User: What surface does this minibinder cover on its target, a short-chain dehydrogenase/reductase (SDR) from Actinomycetes?

Target: MNELGRLDVIVANAGIHTPNRPAWEVSTEEWQRNLDVNLTGVWHTAKAGVPHLGPDGGAVVIISSTNGLRGTSGTAPYTATKHAVVGLARTLANELGPQRVRVNTVHPGAVATPMVRNPATYKRLRPDLDSPTEADAIEVLTARNLIPVPWVEPVDVANAAVFLASDQARYITGAQLAVDAGLTQKTT

Starting binder: MTQAEQLLQIARLLGETFAPDDEDARLTLVKADGSTVESPLSEPEAAFAGLDPEEDILTGFAIYPRR

Model: It covers a largely hydrophobic patch built around the target's Val9 to Asn13 strand. On one side are the helical residues Gly41, His44, Thr45 and Ala48, and on the other is the helix carrying Pro154, Ala158 and Val162. The binder pairs its third strand with the target's strand and lays its first helix alongside. All structures and changes in binding here come from computational modelling, with no laboratory measurement behind them.

User: Taking the starting binder as the reference, what does Leu7Ile/Thr59Ile do?

Model: It is predicted to diminish binding sharply, so the reference stays. In the starting design, binder Leu7 rests against target Asn13, while binder Thr59 pairs its backbone with Asn13 and hydrogen bonds to target Gly41 and Thr45. The mutant has no reliable placement, so its contacts cannot be read. Losing the threonine hydroxyl is a plausible cause, though the two mutations are not separated.

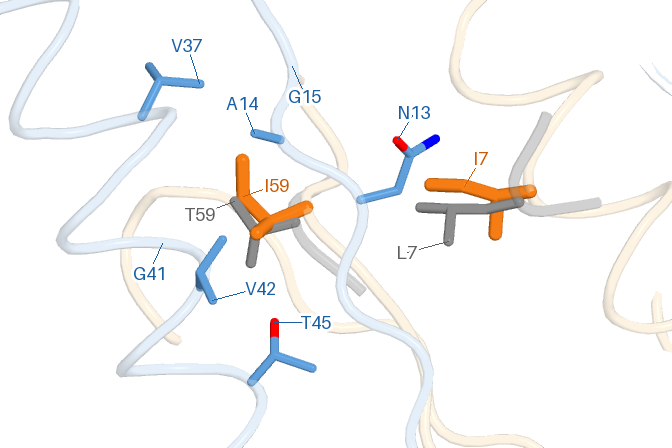
Leu7Ile/Thr59Ile near target Asn13, Gly41 and Thr45, with old side chains gray, new ones orange and target residues blue. Only one of the repeated predictions is pictured each time, with dashes for its possible hydrogen bonds; the description keeps to bonds found in a majority of the models.

User: What about Gln9Leu/Thr28Val?

Model: This pair is predicted to boost binding, and the design becomes the reference. Binder Leu9, in the first helix, lies on target Pro154, Val155 and Ala158, just as the glutamine does. All three are nonpolar, so leucine probably suits them better than an amide. Position 28, in the first strand, has no lasting target contact with either residue, but an indirect contribution remains possible.

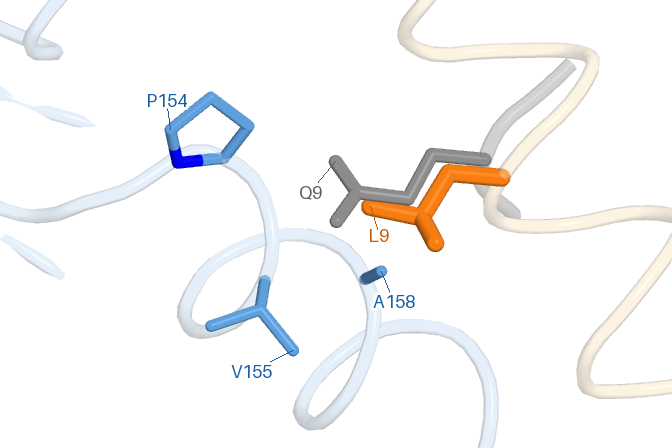
Gln9Leu beside target Pro154, Val155 and Ala158.

User: How does Val30Gly/Ala62Gln compare with that?

Model: Predicted binding is about the same, and neither mutation is kept. Glycine gives up binder Val30's contacts with target His44, Thr45 and Ala48. Meanwhile Gln62 reaches further from the third strand than alanine, meeting target Ile10 and Gly49 and hydrogen bonding to the Thr45 backbone. The gain may offset the loss, or both may matter little.

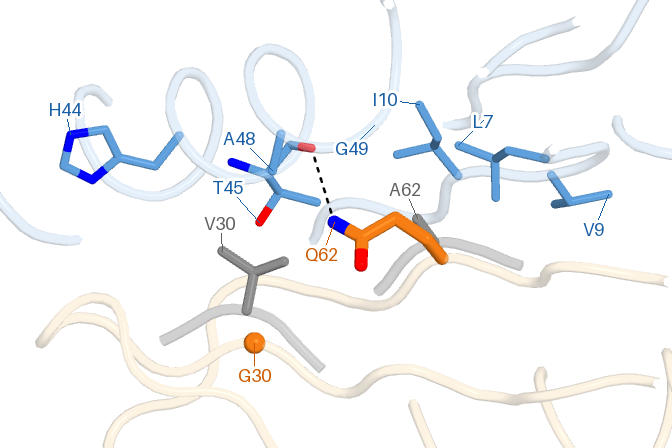
Val30Gly/Ala62Gln with target Ile10, His44, Thr45, Ala48 and Gly49.

User: And Ile10Met, in the first helix?

Model: The prediction shows no real change in binding, so isoleucine stays. Binder Ile10 sits against target Val11, Ala158 and Ala161. Methionine keeps Ala158 and trades the others for the target's Ile63 and Val157, suggesting that this hydrophobic site accepts more than one shape.

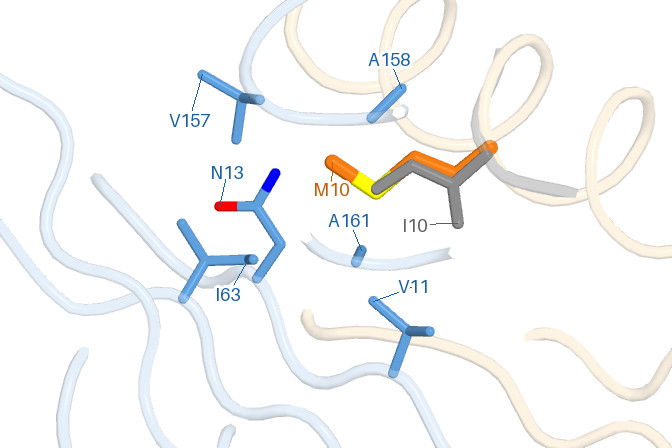
Ile10Met among target Val11, Ile63, Val157, Ala158 and Ala161.

User: What happens with Ile57Val/Thr59His?

Model: Together they are predicted to diminish binding, and both are dropped. The shorter Val57, in a binder loop, only grazes target Val37, which isoleucine covers. His59 preserves the backbone pairing with target Asn13 and touches His44, but loses threonine's contact with Ala14 and its side-chain hydrogen bond to Thr45. Binder Val30 and Ala32 also lose hold of target His44, so the ring may crowd this area.

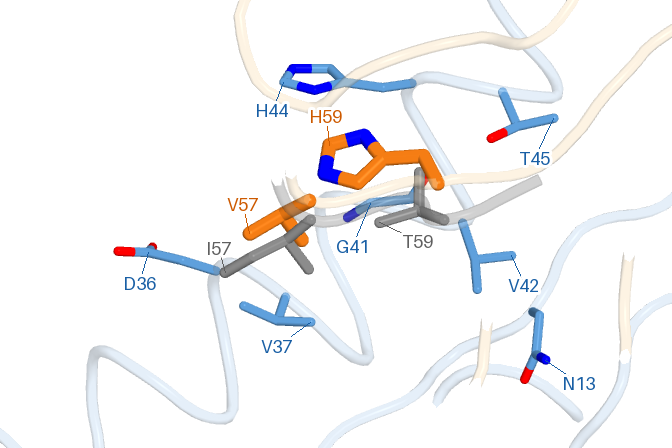
Ile57Val/Thr59His near target Asn13, Val37, Gly41, His44 and Thr45.

User: How does Gly34Asn/Phe61Leu fare?

Model: Diminished binding is the prediction, leaving the reference in place. Binder Leu61 retains both the backbone pairing and the packing that phenylalanine has with target Val11. In the second strand, Asn34 leans on target His44 in place of glycine's backbone hydrogen bond, and binder Val30 and Ala32 lose their His44 contacts. That disturbance could explain the result, as could the smaller side chain at 61.

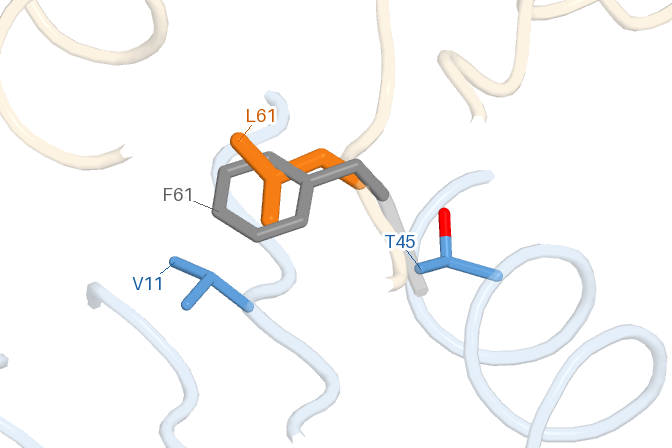
Phe61Leu beside target Val11 and Thr45.

User: What does Gly60Leu do on its own?

Model: It is predicted to diminish binding severely and is not kept. Binder Gly60, in the third strand, makes a backbone hydrogen bond to target Thr45. Leucine presses against Thr45 instead, the binder shifts, and its Val30 comes away from target His44 and Thr45. The likely reading is that this close approach leaves no room for such a side chain.

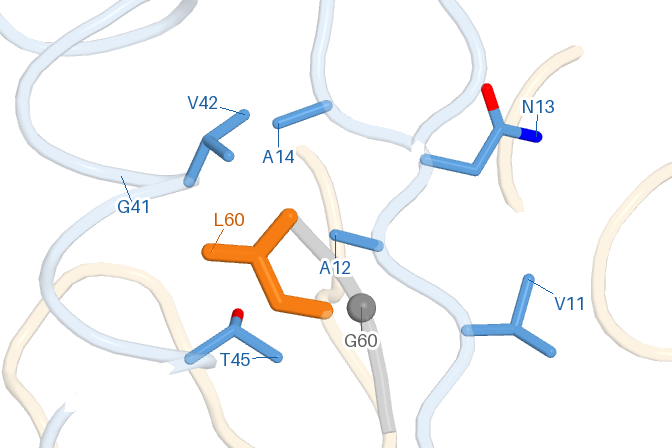
Gly60Leu near target Val11 to Ala14, Gly41, Val42 and Thr45.

User: What about Leu7Val/Phe18Leu?

Model: Binding is predicted to hold roughly steady, so the reference is unchanged. Binder Val7 only brushes target Asn13, where leucine makes fuller contact. At the end of the first helix, Leu18 keeps phenylalanine's contacts with target Leu7, Val162 and Ser166 and adds Ala165. Since a smaller, branched residue is tolerated at binder position 7 here, Thr59Ile looks the likelier cause of the Leu7Ile/Thr59Ile result.

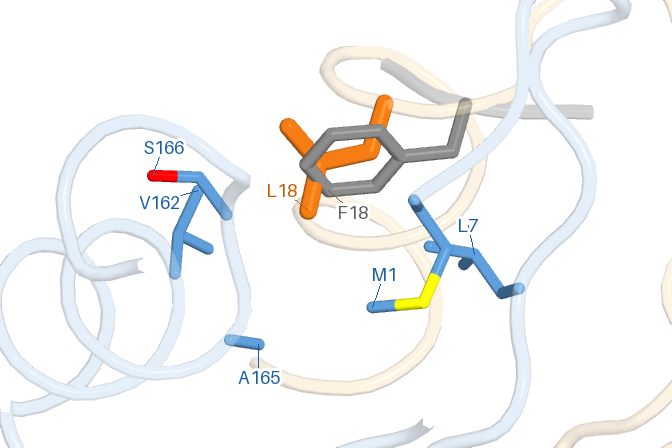
Phe18Leu beside target Leu7, Val162, Ala165 and Ser166.

User: And Ile10Ala/Asp22Ile?

Model: This design is predicted to diminish binding greatly and is set aside. Binder Ala10 scarcely reaches target Ala158 and loses Val11 and Ala161. In a binder loop, Ile22 gains a contact with target Leu7 that aspartate lacks. Because methionine is tolerated at 10, emptying that hydrophobic site is a reasonable explanation, although Asp22Ile may share the responsibility.

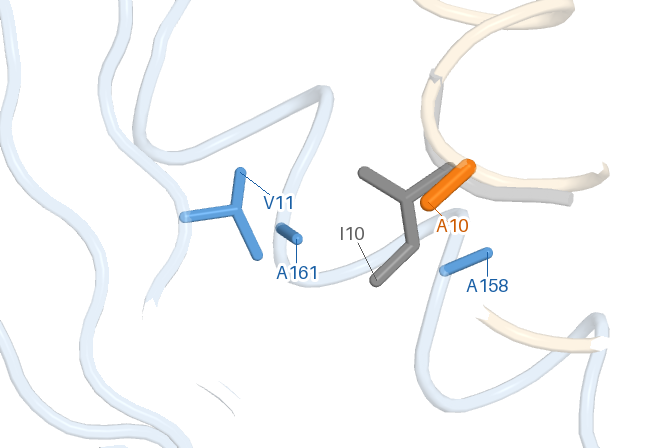
Ile10Ala with target Val11, Ala158 and Ala161.

User: What comes of Asp22Gln/Phe61Met?

Model: Little changes in predicted binding, and the pair is not carried forward. Binder Gln22 just skims target Gly5 and Leu7, while Met61 pairs with and lies against target Val11 as phenylalanine does. An aromatic ring therefore seems unnecessary at 61, and the aspartate at 22 appears replaceable.

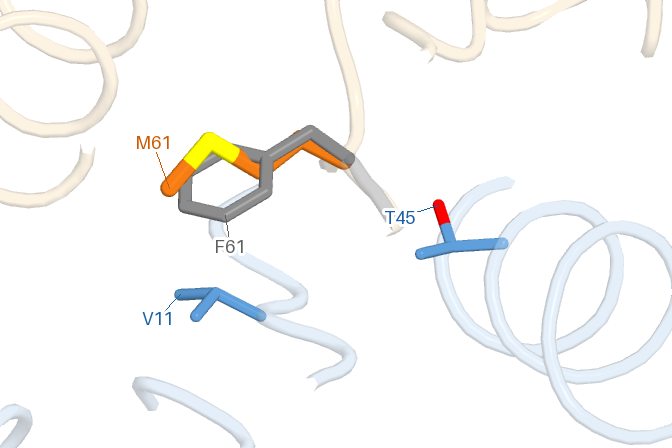
Phe61Met beside target Val11 and Thr45.

User: How about Asp24Arg/Gly60Pro?

Model: The pair is predicted to diminish binding heavily, so the reference stands. Binder loop position 24 stays clear of the target with either residue. Pro60 loses glycine's hydrogen bond to target Thr45, and the strand pairing slips by a residue: binder Ala62 and Tyr64 now pair with target Val11 and Val9, while binder Thr59 lets go of Asn13. Proline has a rigid ring and no backbone NH, making it the probable cause.

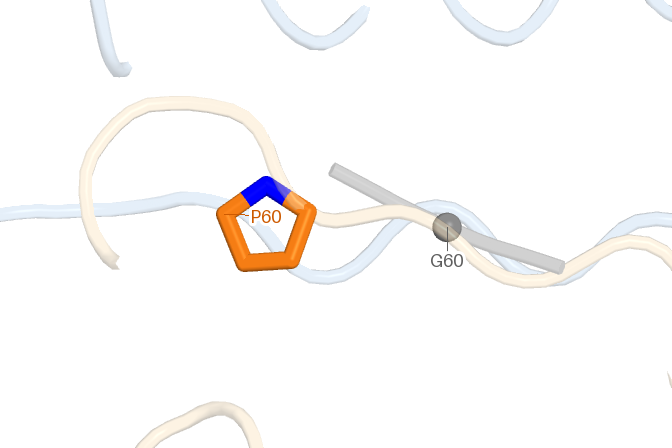
Gly60Pro, with the old binder laid onto the new pose and no target residue near enough to draw.

User: What does Pro44Ala do, in the binder's second helix?

Model: It is predicted to boost binding, and this design is the new reference. Neither residue has a persistent contact with the target. Elsewhere, binder Arg67 gains a hydrogen bond to the backbone of target His52. Alanine generally favors helices and might steady the binder's fold, but the contacts do not really explain the gain.

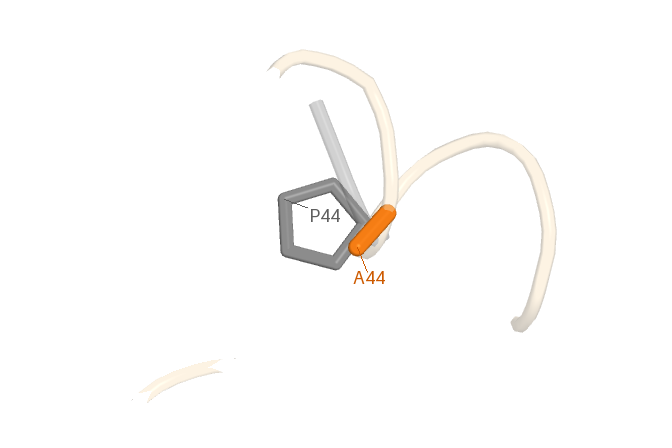
Pro44Ala, with no target residue near enough to draw.

User: What is the effect of Leu14Phe?

Model: Phenylalanine is predicted to diminish binding, so leucine remains. From the first helix, binder Leu14 touches target Val9 and Val162. The ring keeps both and adds target Leu7, Val11 and Ala165, yet binder Gln6 loses target Val157 and binder Ile10 loses Ala161. The extra bulk may wedge the helix away from its best fit.

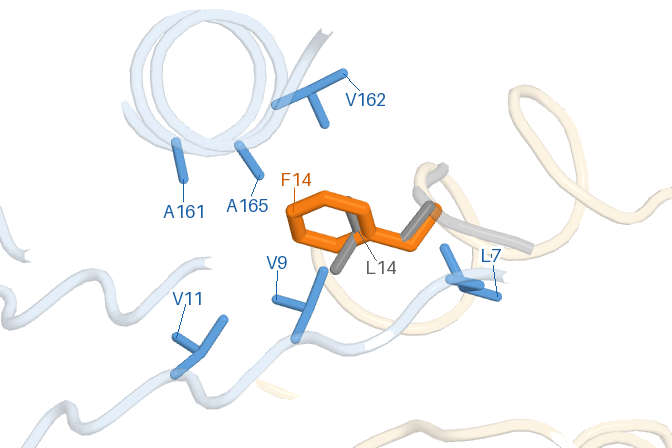
Leu14Phe among target Leu7, Val9, Val11, Val162 and Ala165.

User: And Leu7Gln/Val30Trp?

Model: These are predicted to diminish binding by a wide margin, and neither is kept. Binder Gln7 still meets target Asn13 but loses the hydrophobic contact with Val11 that leucine has in this reference. Trp30 keeps target Thr45 and Ala48 and exchanges His44 for Gly49, while binder Ala32 parts from target Val37 and His44. An oversized residue at 30, a polar one at 7, or both could be responsible.

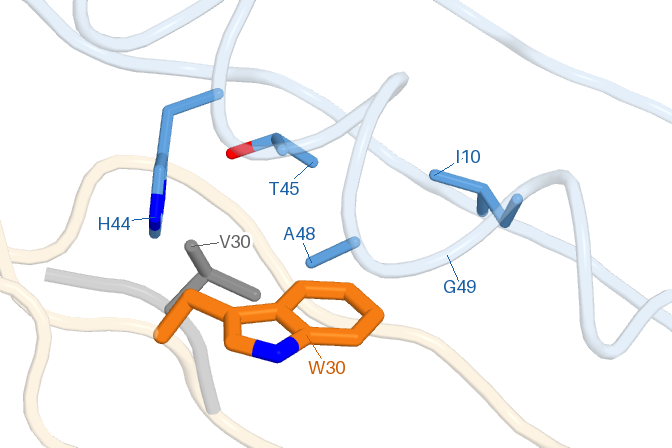
Val30Trp near target Ile10, His44, Thr45, Ala48 and Gly49.

User: How does Ala19Val fare?

Model: Predicted binding is essentially unaltered, and alanine stays. Binder Ala19, in the loop after the first helix, only grazes target Leu7, and valine makes no consistent contact. The position seems too peripheral for this change to matter.

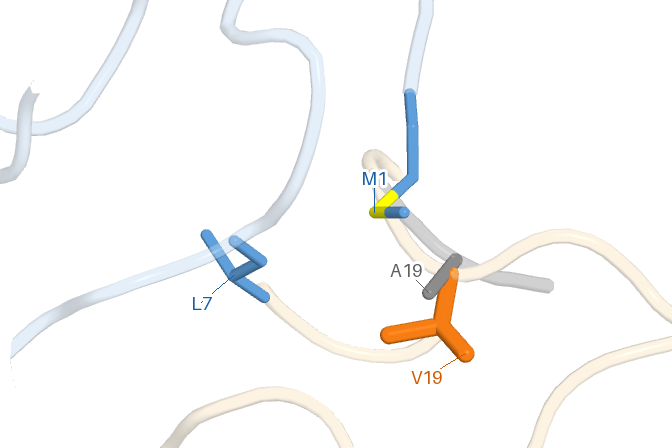
Ala19Val near target Met1 and Leu7.

User: What about Phe18Val?

Model: It leaves predicted binding about level, so the reference holds. Binder Phe18 lies against target Leu4, Leu7 and Ser166, whereas valine hardly reaches Leu4 and Gly5. Together with the tolerated leucine, this suggests that the ring's contacts contribute little.

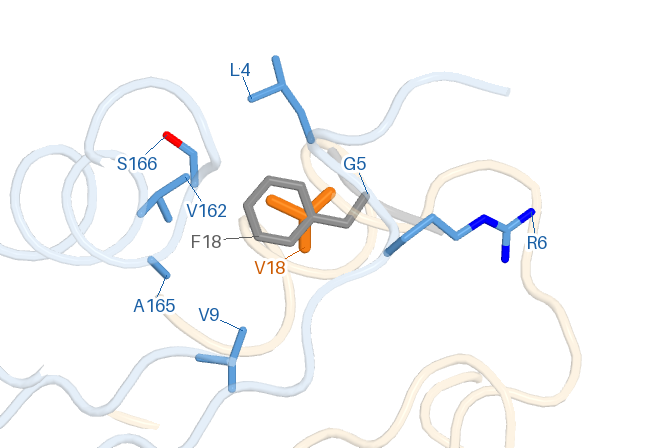
Phe18Val near target Leu4, Gly5, Val162, Ala165 and Ser166.

User: What happens with Phe61Arg/Ile63Phe?

Model: The design is predicted to diminish binding drastically and is discarded. In the reference, binder Phe61 and Ile63 pair their backbones with target Val11 and Val9, and their side chains cover target Val11 and Leu7. The mutant cannot be placed with confidence. A charge against this nonpolar strand, or added bulk at 63, might disrupt the pairing.

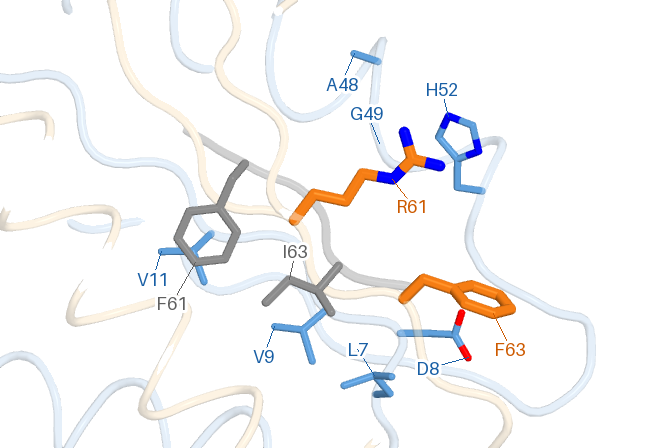
Phe61Arg/Ile63Phe laid onto the earlier pose, near target Leu7, Val9 and Val11.

User: And Ile57Val/Thr59Gln?

Model: This pair is predicted to diminish binding strongly, so the reference is retained. Binder Val57 loses target Val37. Gln59 still pairs with target Asn13 and touches Gly41, but threonine's hydrogen bonds to Gly41 and Thr45 disappear, as does the one from binder Gly60 to Thr45. Ile57Val also accompanies Thr59His, so the steeper drop suggests that glutamine fits worse than histidine, perhaps because it keeps fewer of these bonds.

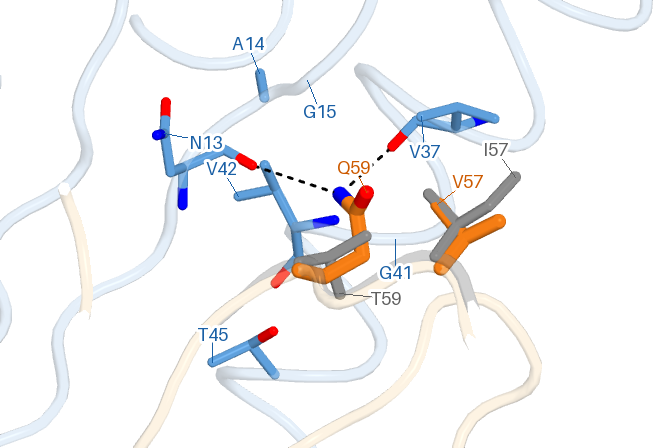
Ile57Val/Thr59Gln near target Asn13, Val37, Gly41 and Thr45.

User: Which design is best overall?

Model: The one carrying Gln9Leu/Thr28Val/Pro44Ala. It is predicted to boost binding greatly over the start, with a confidently modelled interface.

Best design: MTQAEQLLLIARLLGETFAPDDEDARLVLVKADGSTVESPLSEAEAAFAGLDPEEDILTGFAIYPRR

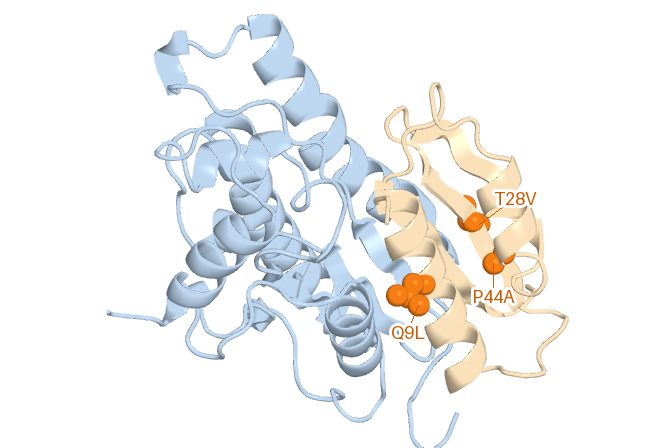
The whole final complex, with the target pale blue, the binder pale orange and the changed side chains as orange spheres.

User: So what does this target want from a binder?

Model: The predictions favor a strand that pairs binder positions 59, 61 and 63 with target Asn13, Val11 and Val9. They favor glycine at 60 for the close approach to target Thr45, and threonine at 59 for its hydrogen bonds, although every replacement at 59 comes with another mutation. Position 61 suits a hydrophobic residue such as phenylalanine or methionine, while isoleucine at 57 and 63 covers target Val37 and Leu7.

Along the binder's first helix, they favor medium-sized hydrophobic side chains: leucine at 9 against target Pro154, Val155 and Ala158, isoleucine or methionine at 10, and leucine at 14. Binder positions 18 and 19 are more forgiving, and alanine is preferred to proline at 44, away from the interface.

They argue against leucine or proline at 60 and phenylalanine at 14. With less certainty, since the mutations are paired, they also argue against alanine at 10, glutamine at 7, tryptophan at 30, asparagine at 34, arginine at 61 and phenylalanine at 63. On this surface, the predictions favor a snug fit that preserves the strand pairing over a larger side chain that simply touches more.